Mutating an antibody Fv against a DUF4307 domain-containing protein

The surface this Fv covered was a patch of beta strands and adjoining loops, where charged side chains lay among small nonpolar ones. It belonged to a DUF4307 domain-containing protein from the Terrabacteria group. All structures and effects described here were predicted computationally, and none was tested at the bench.

Target: MFTVWVIWAGPGQTSHGLDTDDVGYEVVSAHRTVVHTQVSVDPGTTAKCAVQVLDKSYTIVGWKEIRVPASDQRTRSITTPVNTVSRGVTGLIHDCWVP

Starting Fv: VH: QVQLVQSGAEVKKPGASVKVSCKASGYTFTDNEINWVRQAPGQGLEWMGEIDPDDGDTYYDEKFQGRVTMTRDTSISTAYMELSRLRSDDTAVYYCARLASEDPTSLDYWGQGTTVTVSS VL: DIQMTQSPSFLSASVGDRVTITCRASQSISDNLAWYQQKPEKAPKRLIYKASNLASGVPSRFSGSGSGTEFTLTISSLQPEDFATYYCQQFGDSGYTFGQGTKLEIK

Here is the predicted structure of the unmutated complex.
Amino acid sequence: MFTVWVIWAGPGQTSHGLDTDDVGYEVVSAHRTVVHTQVSVDPGTTAKCAVQVLDKSYTIVGWKEIRVPASDQRTRSITTPVNTVSRGVTGLIHDCWVP
Amino acid sequence: QVQLVQSGAEVKKPGASVKVSCKASGYTFTDNEINWVRQAPGQGLEWMGEIDPDDGDTYYDEKFQGRVTMTRDTSISTAYMELSRLRSDDTAVYYCARLASEDPTSLDYWGQGTTVTVSS
Amino acid sequence: DIQMTQSPSFLSASVGDRVTITCRASQSISDNLAWYQQKPEKAPKRLIYKASNLASGVPSRFSGSGSGTEFTLTISSLQPEDFATYYCQQFGDSGYTFGQGTKLEIK
Repeated sequence: MFTVWVIWAGPGQTSHGLDTDDVGYEVVSAHRTVVHTQVSVDPGTTAKCAVQVLDKSYTIVGWKEIRVPASDQRTRSITTPVNTVSRGVTGLIHDCWVP
Repeated sequence: QVQLVQSGAEVKKPGASVKVSCKASGYTFTDNEINWVRQAPGQGLEWMGEIDPDDGDTYYDEKFQGRVTMTRDTSISTAYMELSRLRSDDTAVYYCARLASEDPTSLDYWGQGTTVTVSS
Repeated sequence: DIQMTQSPSFLSASVGDRVTITCRASQSISDNLAWYQQKPEKAPKRLIYKASNLASGVPSRFSGSGSGTEFTLTISSLQPEDFATYYCQQFGDSGYTFGQGTKLEIK
């Protein structure tokens, strides 16, 4: 009898129902990239996210930690300006957590 | 409601420095960059620079590099702009303005302005 | 550097008129263009962002259009309180650049 140790871990599920989606980004200057994300977390929960911008060599050229305020909606759309030391080519969430 | 309240008018002599304050309320101060824009009498708007109040990083217009210093005090939700080595053509109204959350390429809330007069 | 040129520099119109102000960029700025209203002795007030989005609390008679290098601000039916100077603004590699302004007077 195989014990089913297959934990039914839904994709991306963490504590407090935290989930993220990279919606897109706009490189608005050589020193700023605007990153659009959706962050889902249990209503009433505050989260923090690290948002990163990468250059063509996949080096982190920009980094911003943001607060995702508590809301009665599970999914929140967040627009984050990330200042960069050089021109970025992509912007995305690095990680989110509940503090 | 978002509000930016600036310090009062200043009269300075050439060669002096001025420091203008901008106190924010109605939002989390560290969430939005603060920009400084000036307007000489009868003239248009001239961007000077910005500060990220979360980490204190600054970006100055090349014209002001070396004369402007932007700082903040997060404990009192206040941004500062200091302009040194003042000249008569620095006479202007100085505004602080908040970077918009929904469009971080435009400025949604502005302070009332601080008149700085530089005269001999 | 991107140059922002507004036209006309001065405009006189009657209450109820449709008014159009244009802003030209020296090179493409996509839709990264905002419009501000400034009344005498007051701070600027943002009217339009990203070329065509109406800012919160701004009357619906204001509208913006355009992309690339040519942008317009339209007031569909001019009101007495619309007497002001109007500025366009772009954001790019050198930070923010404002047009020289359009002064609108009501007849």

Numbering is sequential along each chain, and binder residues carry VH or VL. Each mutant was made from, and compared with, the best design so far, called the working design.

VH D54→T changed a CDR-H2 aspartate that grazed target E65. Predicted binding improved, and the mutation was kept. The threonine also only grazed that glutamate, so the benefit may have come from easing charge repulsion. Elsewhere, VH T28 gained packing against target R67, and VL D93 lost it against target S29.

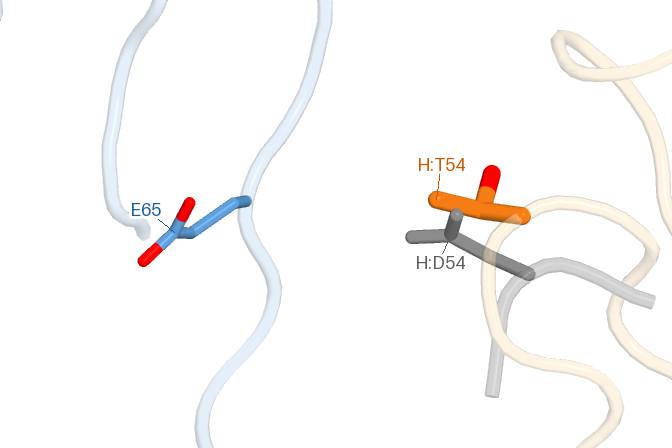
VH D54→T beside target E65, with the old side chain gray, the new one orange and the target blue. The close-ups each come from a single predicted structure, whose polar contacts are dashed; some don't hold up in repeat predictions, and the text doesn't count them.

VH T28→S and VH T105→I came together. The first threonine, in CDR-H1, hydrogen-bonded to and lay against target R67; the second, in CDR-H3, rested on target V28. Modelled affinity stayed about where it was, and neither was kept. Serine preserved the hydrogen bond without the packing, isoleucine made only glancing contact, and gains and losses elsewhere may have cancelled.

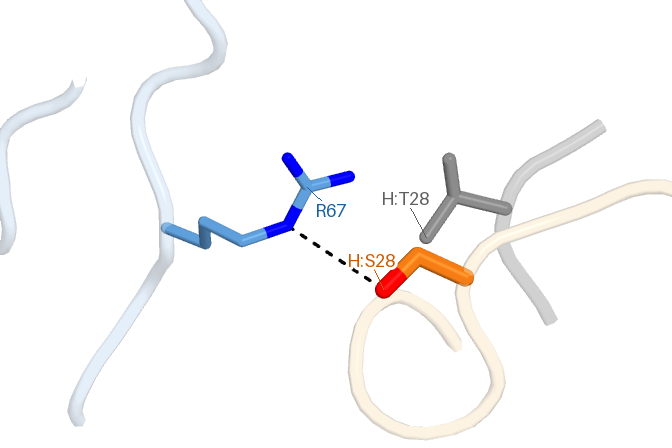
VH T28→S beside target R67.

VL Y96→L replaced a CDR-L3 tyrosine that hydrogen-bonded to target R32. The swap gave a weaker predicted binder and was dropped. Leucine found no lasting partner, and the backbone bond from VH P104 to the same arginine disappeared, suggesting that the tyrosine had helped position it.

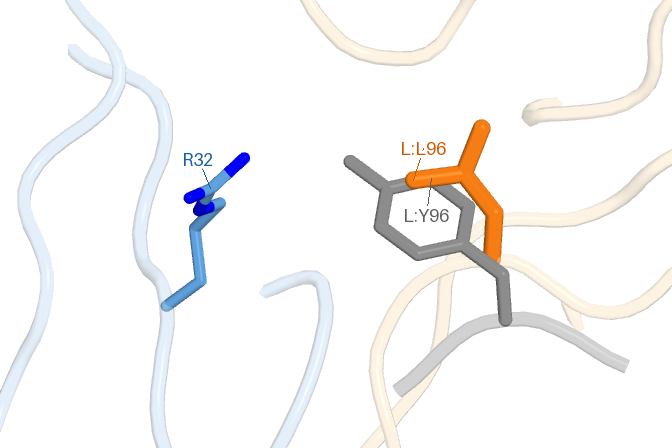
VL Y96→L beside target R32.

VL Y96→D exchanged that same partner of target R32 for an acid. Affinity was estimated to be far lower than the working design's, and the Fv could not be placed reliably. Despite its complementary charge, aspartate, like leucine, probably lacked the tyrosine's reach.

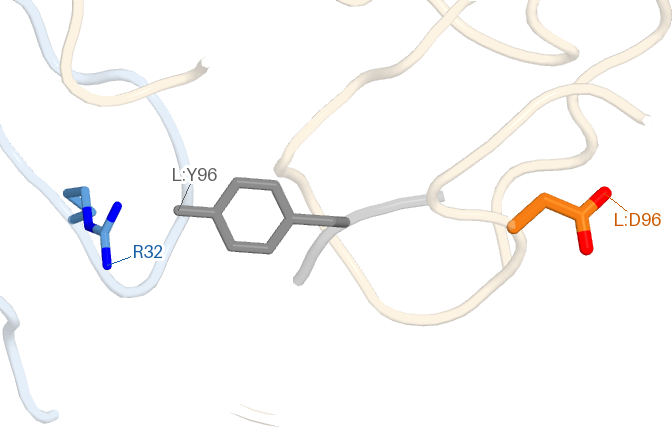
VL Y96→D overlaid on the earlier pose, beside target R32.

VH E33→K reversed a CDR-H1 charge that paired with target K64, while VH T54→D restored the aspartate at the fringe of target E65. Put simply, this mutant was predicted to stick far less tightly, with no dependable binding mode. Lysine facing lysine was a plausible cause, on top of undoing the earlier gain, but its effect was not isolated.

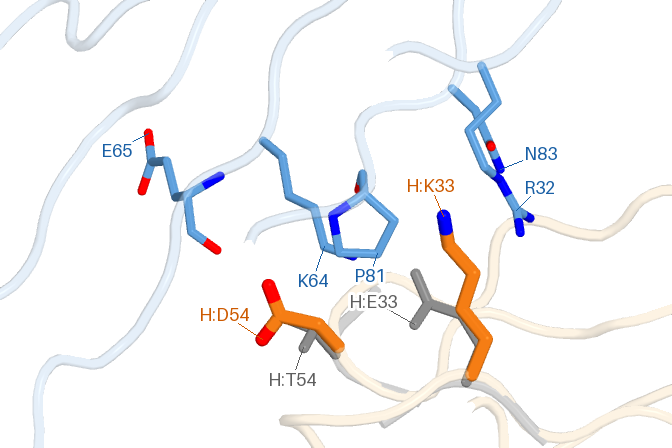
VH E33→K and T54→D overlaid on the earlier pose, with target R32, K64, E65, P81 and N83.

VL G92→E added a side chain where CDR-L3 brushed target V28 and S29. In silico, affinity declined steeply, and no convincing complex emerged. Glutamate's bulk or charge may have been hard to accommodate there.

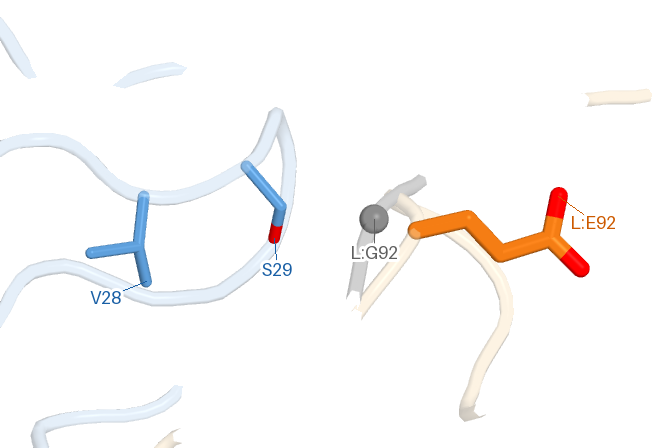
VL G92→E overlaid on the earlier pose, beside target V28 and S29.

VH P104→S was paired with VL D93→N. Besides its backbone bond to target R32, the CDR-H3 proline nestled against target V34, T79 and P81. The CDR-L3 aspartate lay against target A30, hydrogen-bonded to its backbone and formed a salt bridge with target R87. The model returned severely impaired binding and no trustworthy orientation. Losing either the nonpolar ring or the charge could have been responsible.

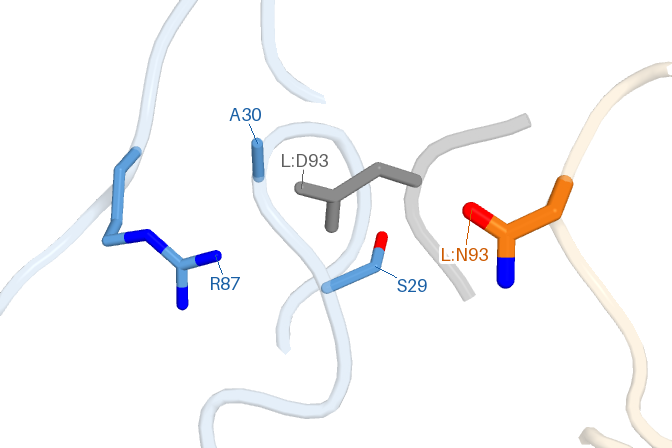
VL D93→N overlaid on the earlier pose, with target S29, A30 and R87.

VH P104→L and VL D93→E changed the residues facing that same patch and target R87, keeping one nonpolar and the other acidic. Predicted affinity fell sharply, leaving the binding geometry uncertain. Shape seemed to matter beyond chemical class at one or both sites.

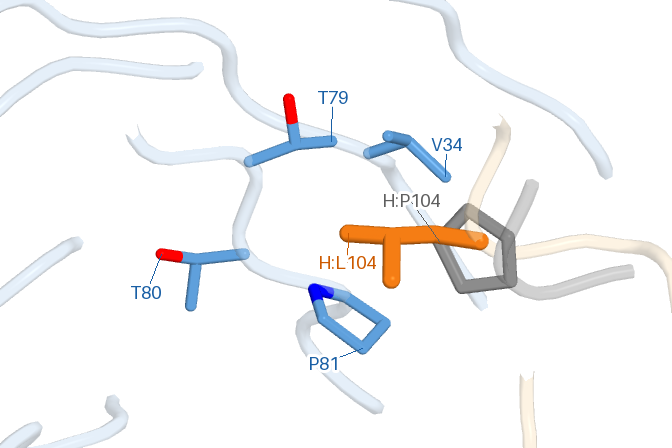
VH P104→L with target V34, T79, T80 and P81.

VL F91→Y added a hydroxyl to a CDR-L3 ring lying against target V28 and R32. The Fv ended up a stronger predicted binder and became the working design. Tyrosine kept that packing and added both packing and a hydrogen bond with target S29, the likely source of the gain. Meanwhile VH E33 traded target K64 for R32 and N83, and VH Y59 settled against target H31.

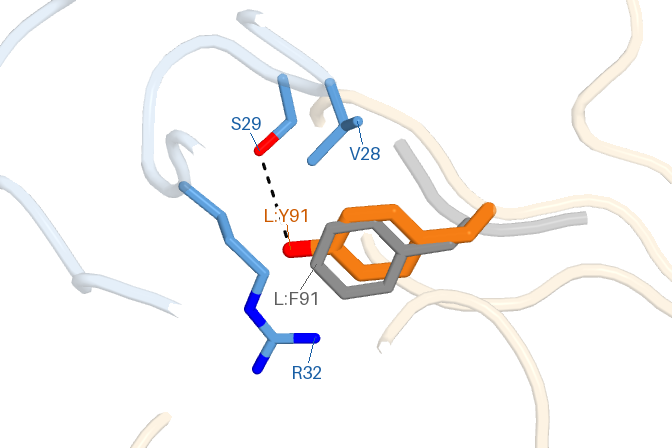
VL F91→Y with target V28, S29 and R32.

VL D93→Y put an aromatic ring in place of the acid holding target A30 and R87. Estimated affinity was far below the working design's, and no reliable structure resulted. A bulky neutral residue could not supply the salt bridge and may have crowded the loop.

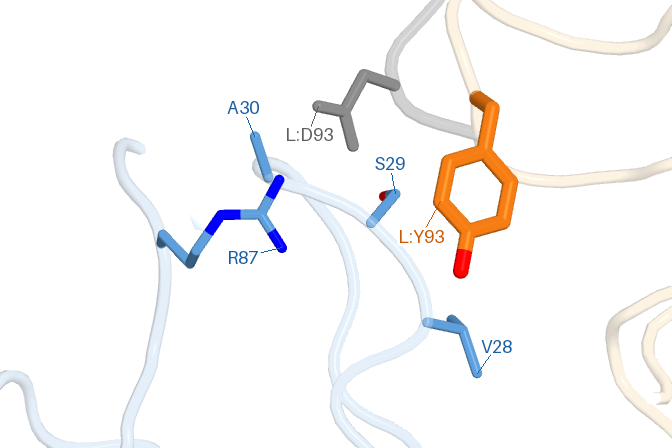
VL D93→Y overlaid on the earlier pose, with target V28, S29, A30 and R87.

VH T28→I removed the hydroxyl from a residue that hydrogen-bonded to target R67. The mutant was expected to stick about as tightly as before and was set aside. Isoleucine leaned on the arginine instead, apparently an even trade.

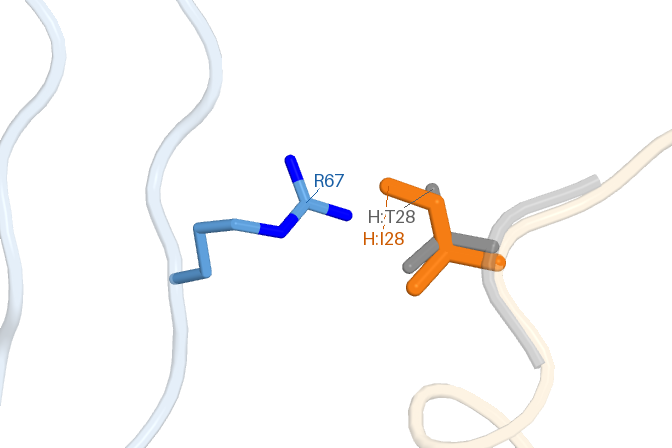
VH T28→I beside target R67.

VH T28→I, facing target R67, was then combined with VH E33→Y, which replaced a glutamate salt-bridged to target R32 and hydrogen-bonded to target N83. Computed affinity improved, and both mutations entered the working design. Isoleucine again leaned on its arginine, while tyrosine lay across target P81 and N83. Since the isoleucine alone had changed little, the ring probably supplied the gain by covering more surface. VH E50 still paired with target R32 and picked up the bond to N83.

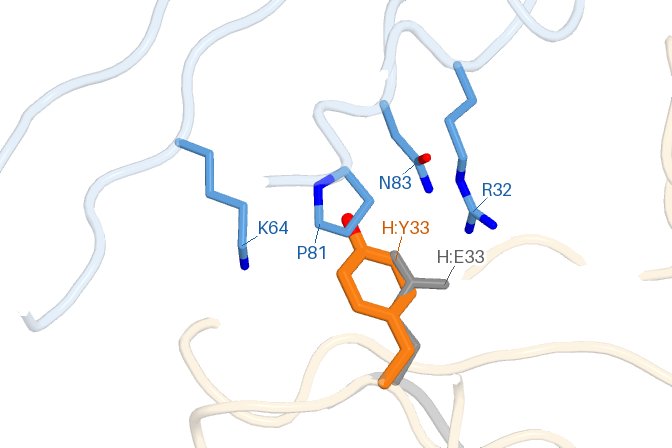
VH E33→Y with target R32, K64, P81 and N83.

VH P104→L, now alone, replaced the proline seated on target V34, T79 and P81. Modelling indicated greatly impaired binding, with no credible placement of the Fv. Proline's compact ring and constrained backbone probably shaped CDR-H3 to fit this patch.

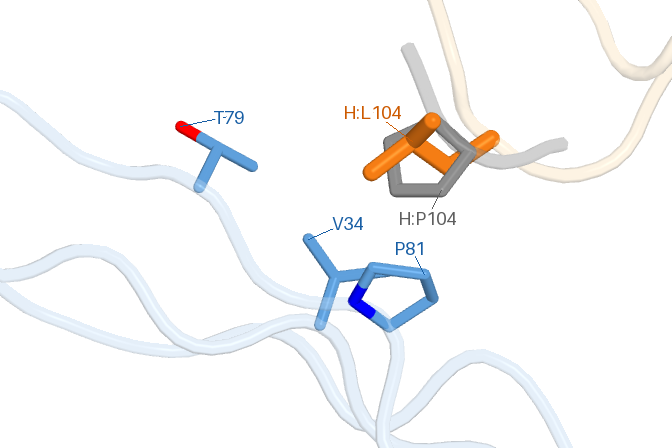
VH P104→L with target V34, T79 and P81.

VH T105→I and VL G92→N changed the threonine resting on target V28 and the glycine skimming target V28 and S29. Predicted affinity fell, and the pair was dropped. The Fv sat differently, with isoleucine against target T79 and asparagine just reaching target E26 and V28. Neither mutation could be blamed alone.

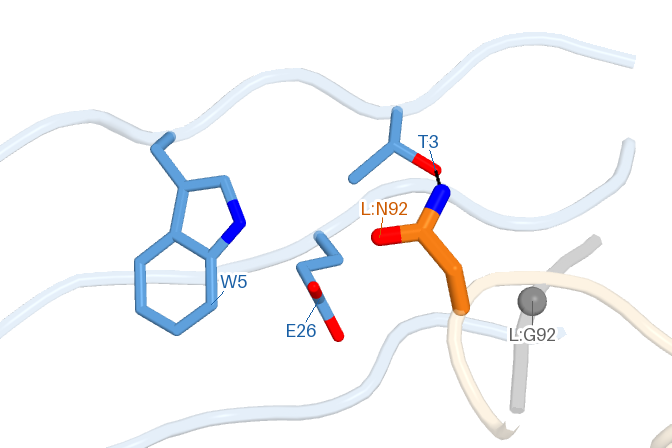
VL G92→N with target T3, W5 and E26, the old binder overlaid on the new pose.

VL G92→N, again beside target V28 and S29, was coupled with VH D55→N, at a CDR-H2 position without a consistent target contact. This Fv was predicted to bind much like the working design and was not kept. VL N92 grazed target S29 and H31, and VL Y91 gained a hydrogen bond to that histidine. Glycine therefore seemed replaceable, and the preceding loss may have reflected that particular combination.

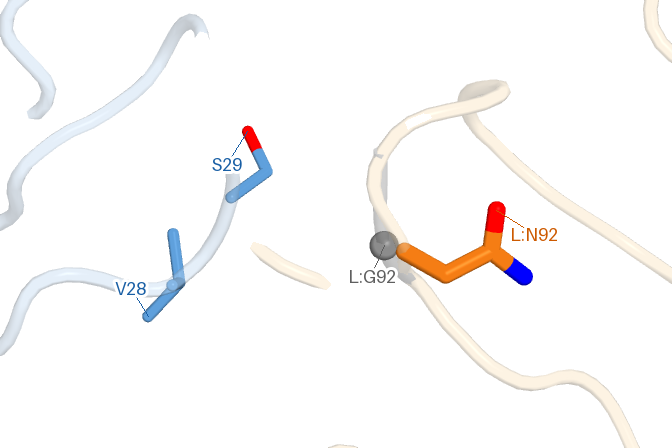
VL G92→N beside target V28 and S29.

VL D31→N neutralized a CDR-L1 acid close to target E26. Affinity was estimated to be near the working design's, so the aspartate stayed. Asparagine scarcely met the glutamate, and any repulsion it relieved had probably been minor.

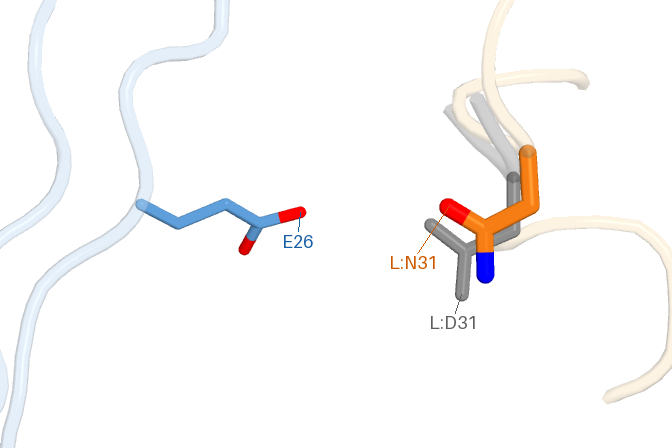
VL D31→N beside target E26.

VL D93→T substituted a small polar residue for the partner of target A30 and R87. The mutant was predicted to hold the target far less tightly. Threonine only brushed target S29 and H31, and VL Y91 lost its bond to target S29. New hydrogen bonds from VL N32 to target E26 and VL Y91 to target R32 apparently could not make up for the carboxylate.

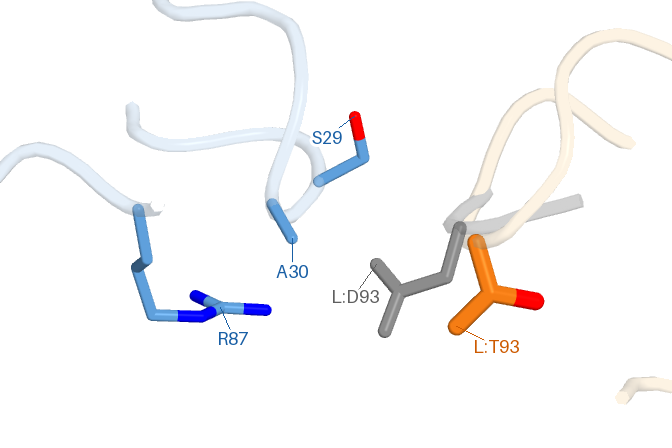
VL D93→T with target S29, A30 and R87.

The best design carried VH T28→I, VH E33→Y, VH D54→T and VL F91→Y. Its predicted binding was far better than the starting Fv's, although the interface was modelled with only moderate confidence.

Final Fv: VH: QVQLVQSGAEVKKPGASVKVSCKASGYIFTDNYINWVRQAPGQGLEWMGEIDPTDGDTYYDEKFQGRVTMTRDTSISTAYMELSRLRSDDTAVYYCARLASEDPTSLDYWGQGTTVTVSS VL: DIQMTQSPSFLSASVGDRVTITCRASQSISDNLAWYQQKPEKAPKRLIYKASNLASGVPSRFSGSGSGTEFTLTISSLQPEDFATYYCQQYGDSGYTFGQGTKLEIK

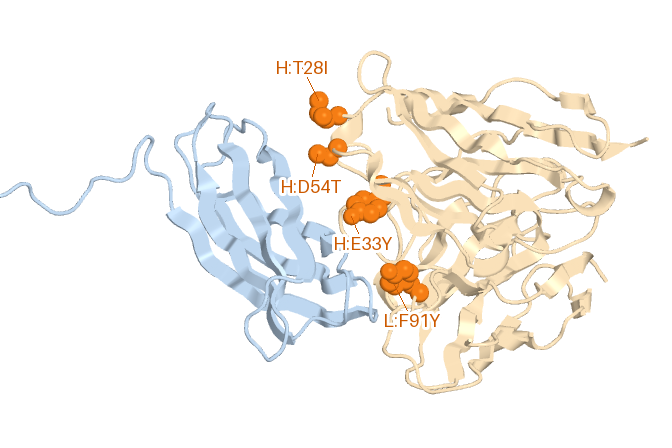
The final complex, with the target pale blue, the binder pale orange and side chains that differ from the start as orange spheres.

The predictions favored three anchors: proline at VH 104 against target V34, T79 and P81, aspartate at VL 93 for target A30 and R87, and tyrosine at VL 96 for target R32. Around them, they preferred tyrosine at VL 91 over target V28, S29 and R32, probably tyrosine at VH 33 over target P81 and N83, and threonine rather than aspartate at VH 54. Salt bridges from VH D31, VH E50, VH D52 and VL K50 to target R67, R32, K64 and E26, respectively, completed the interface, though those positions were never varied. VH 28, VH 55 and VL 31 appeared tolerant of the changes tried. The predictions argued against replacing any anchor, against glutamate at VL 92, against combining VH I105 with VL N92 and, less certainly, against lysine at VH 33.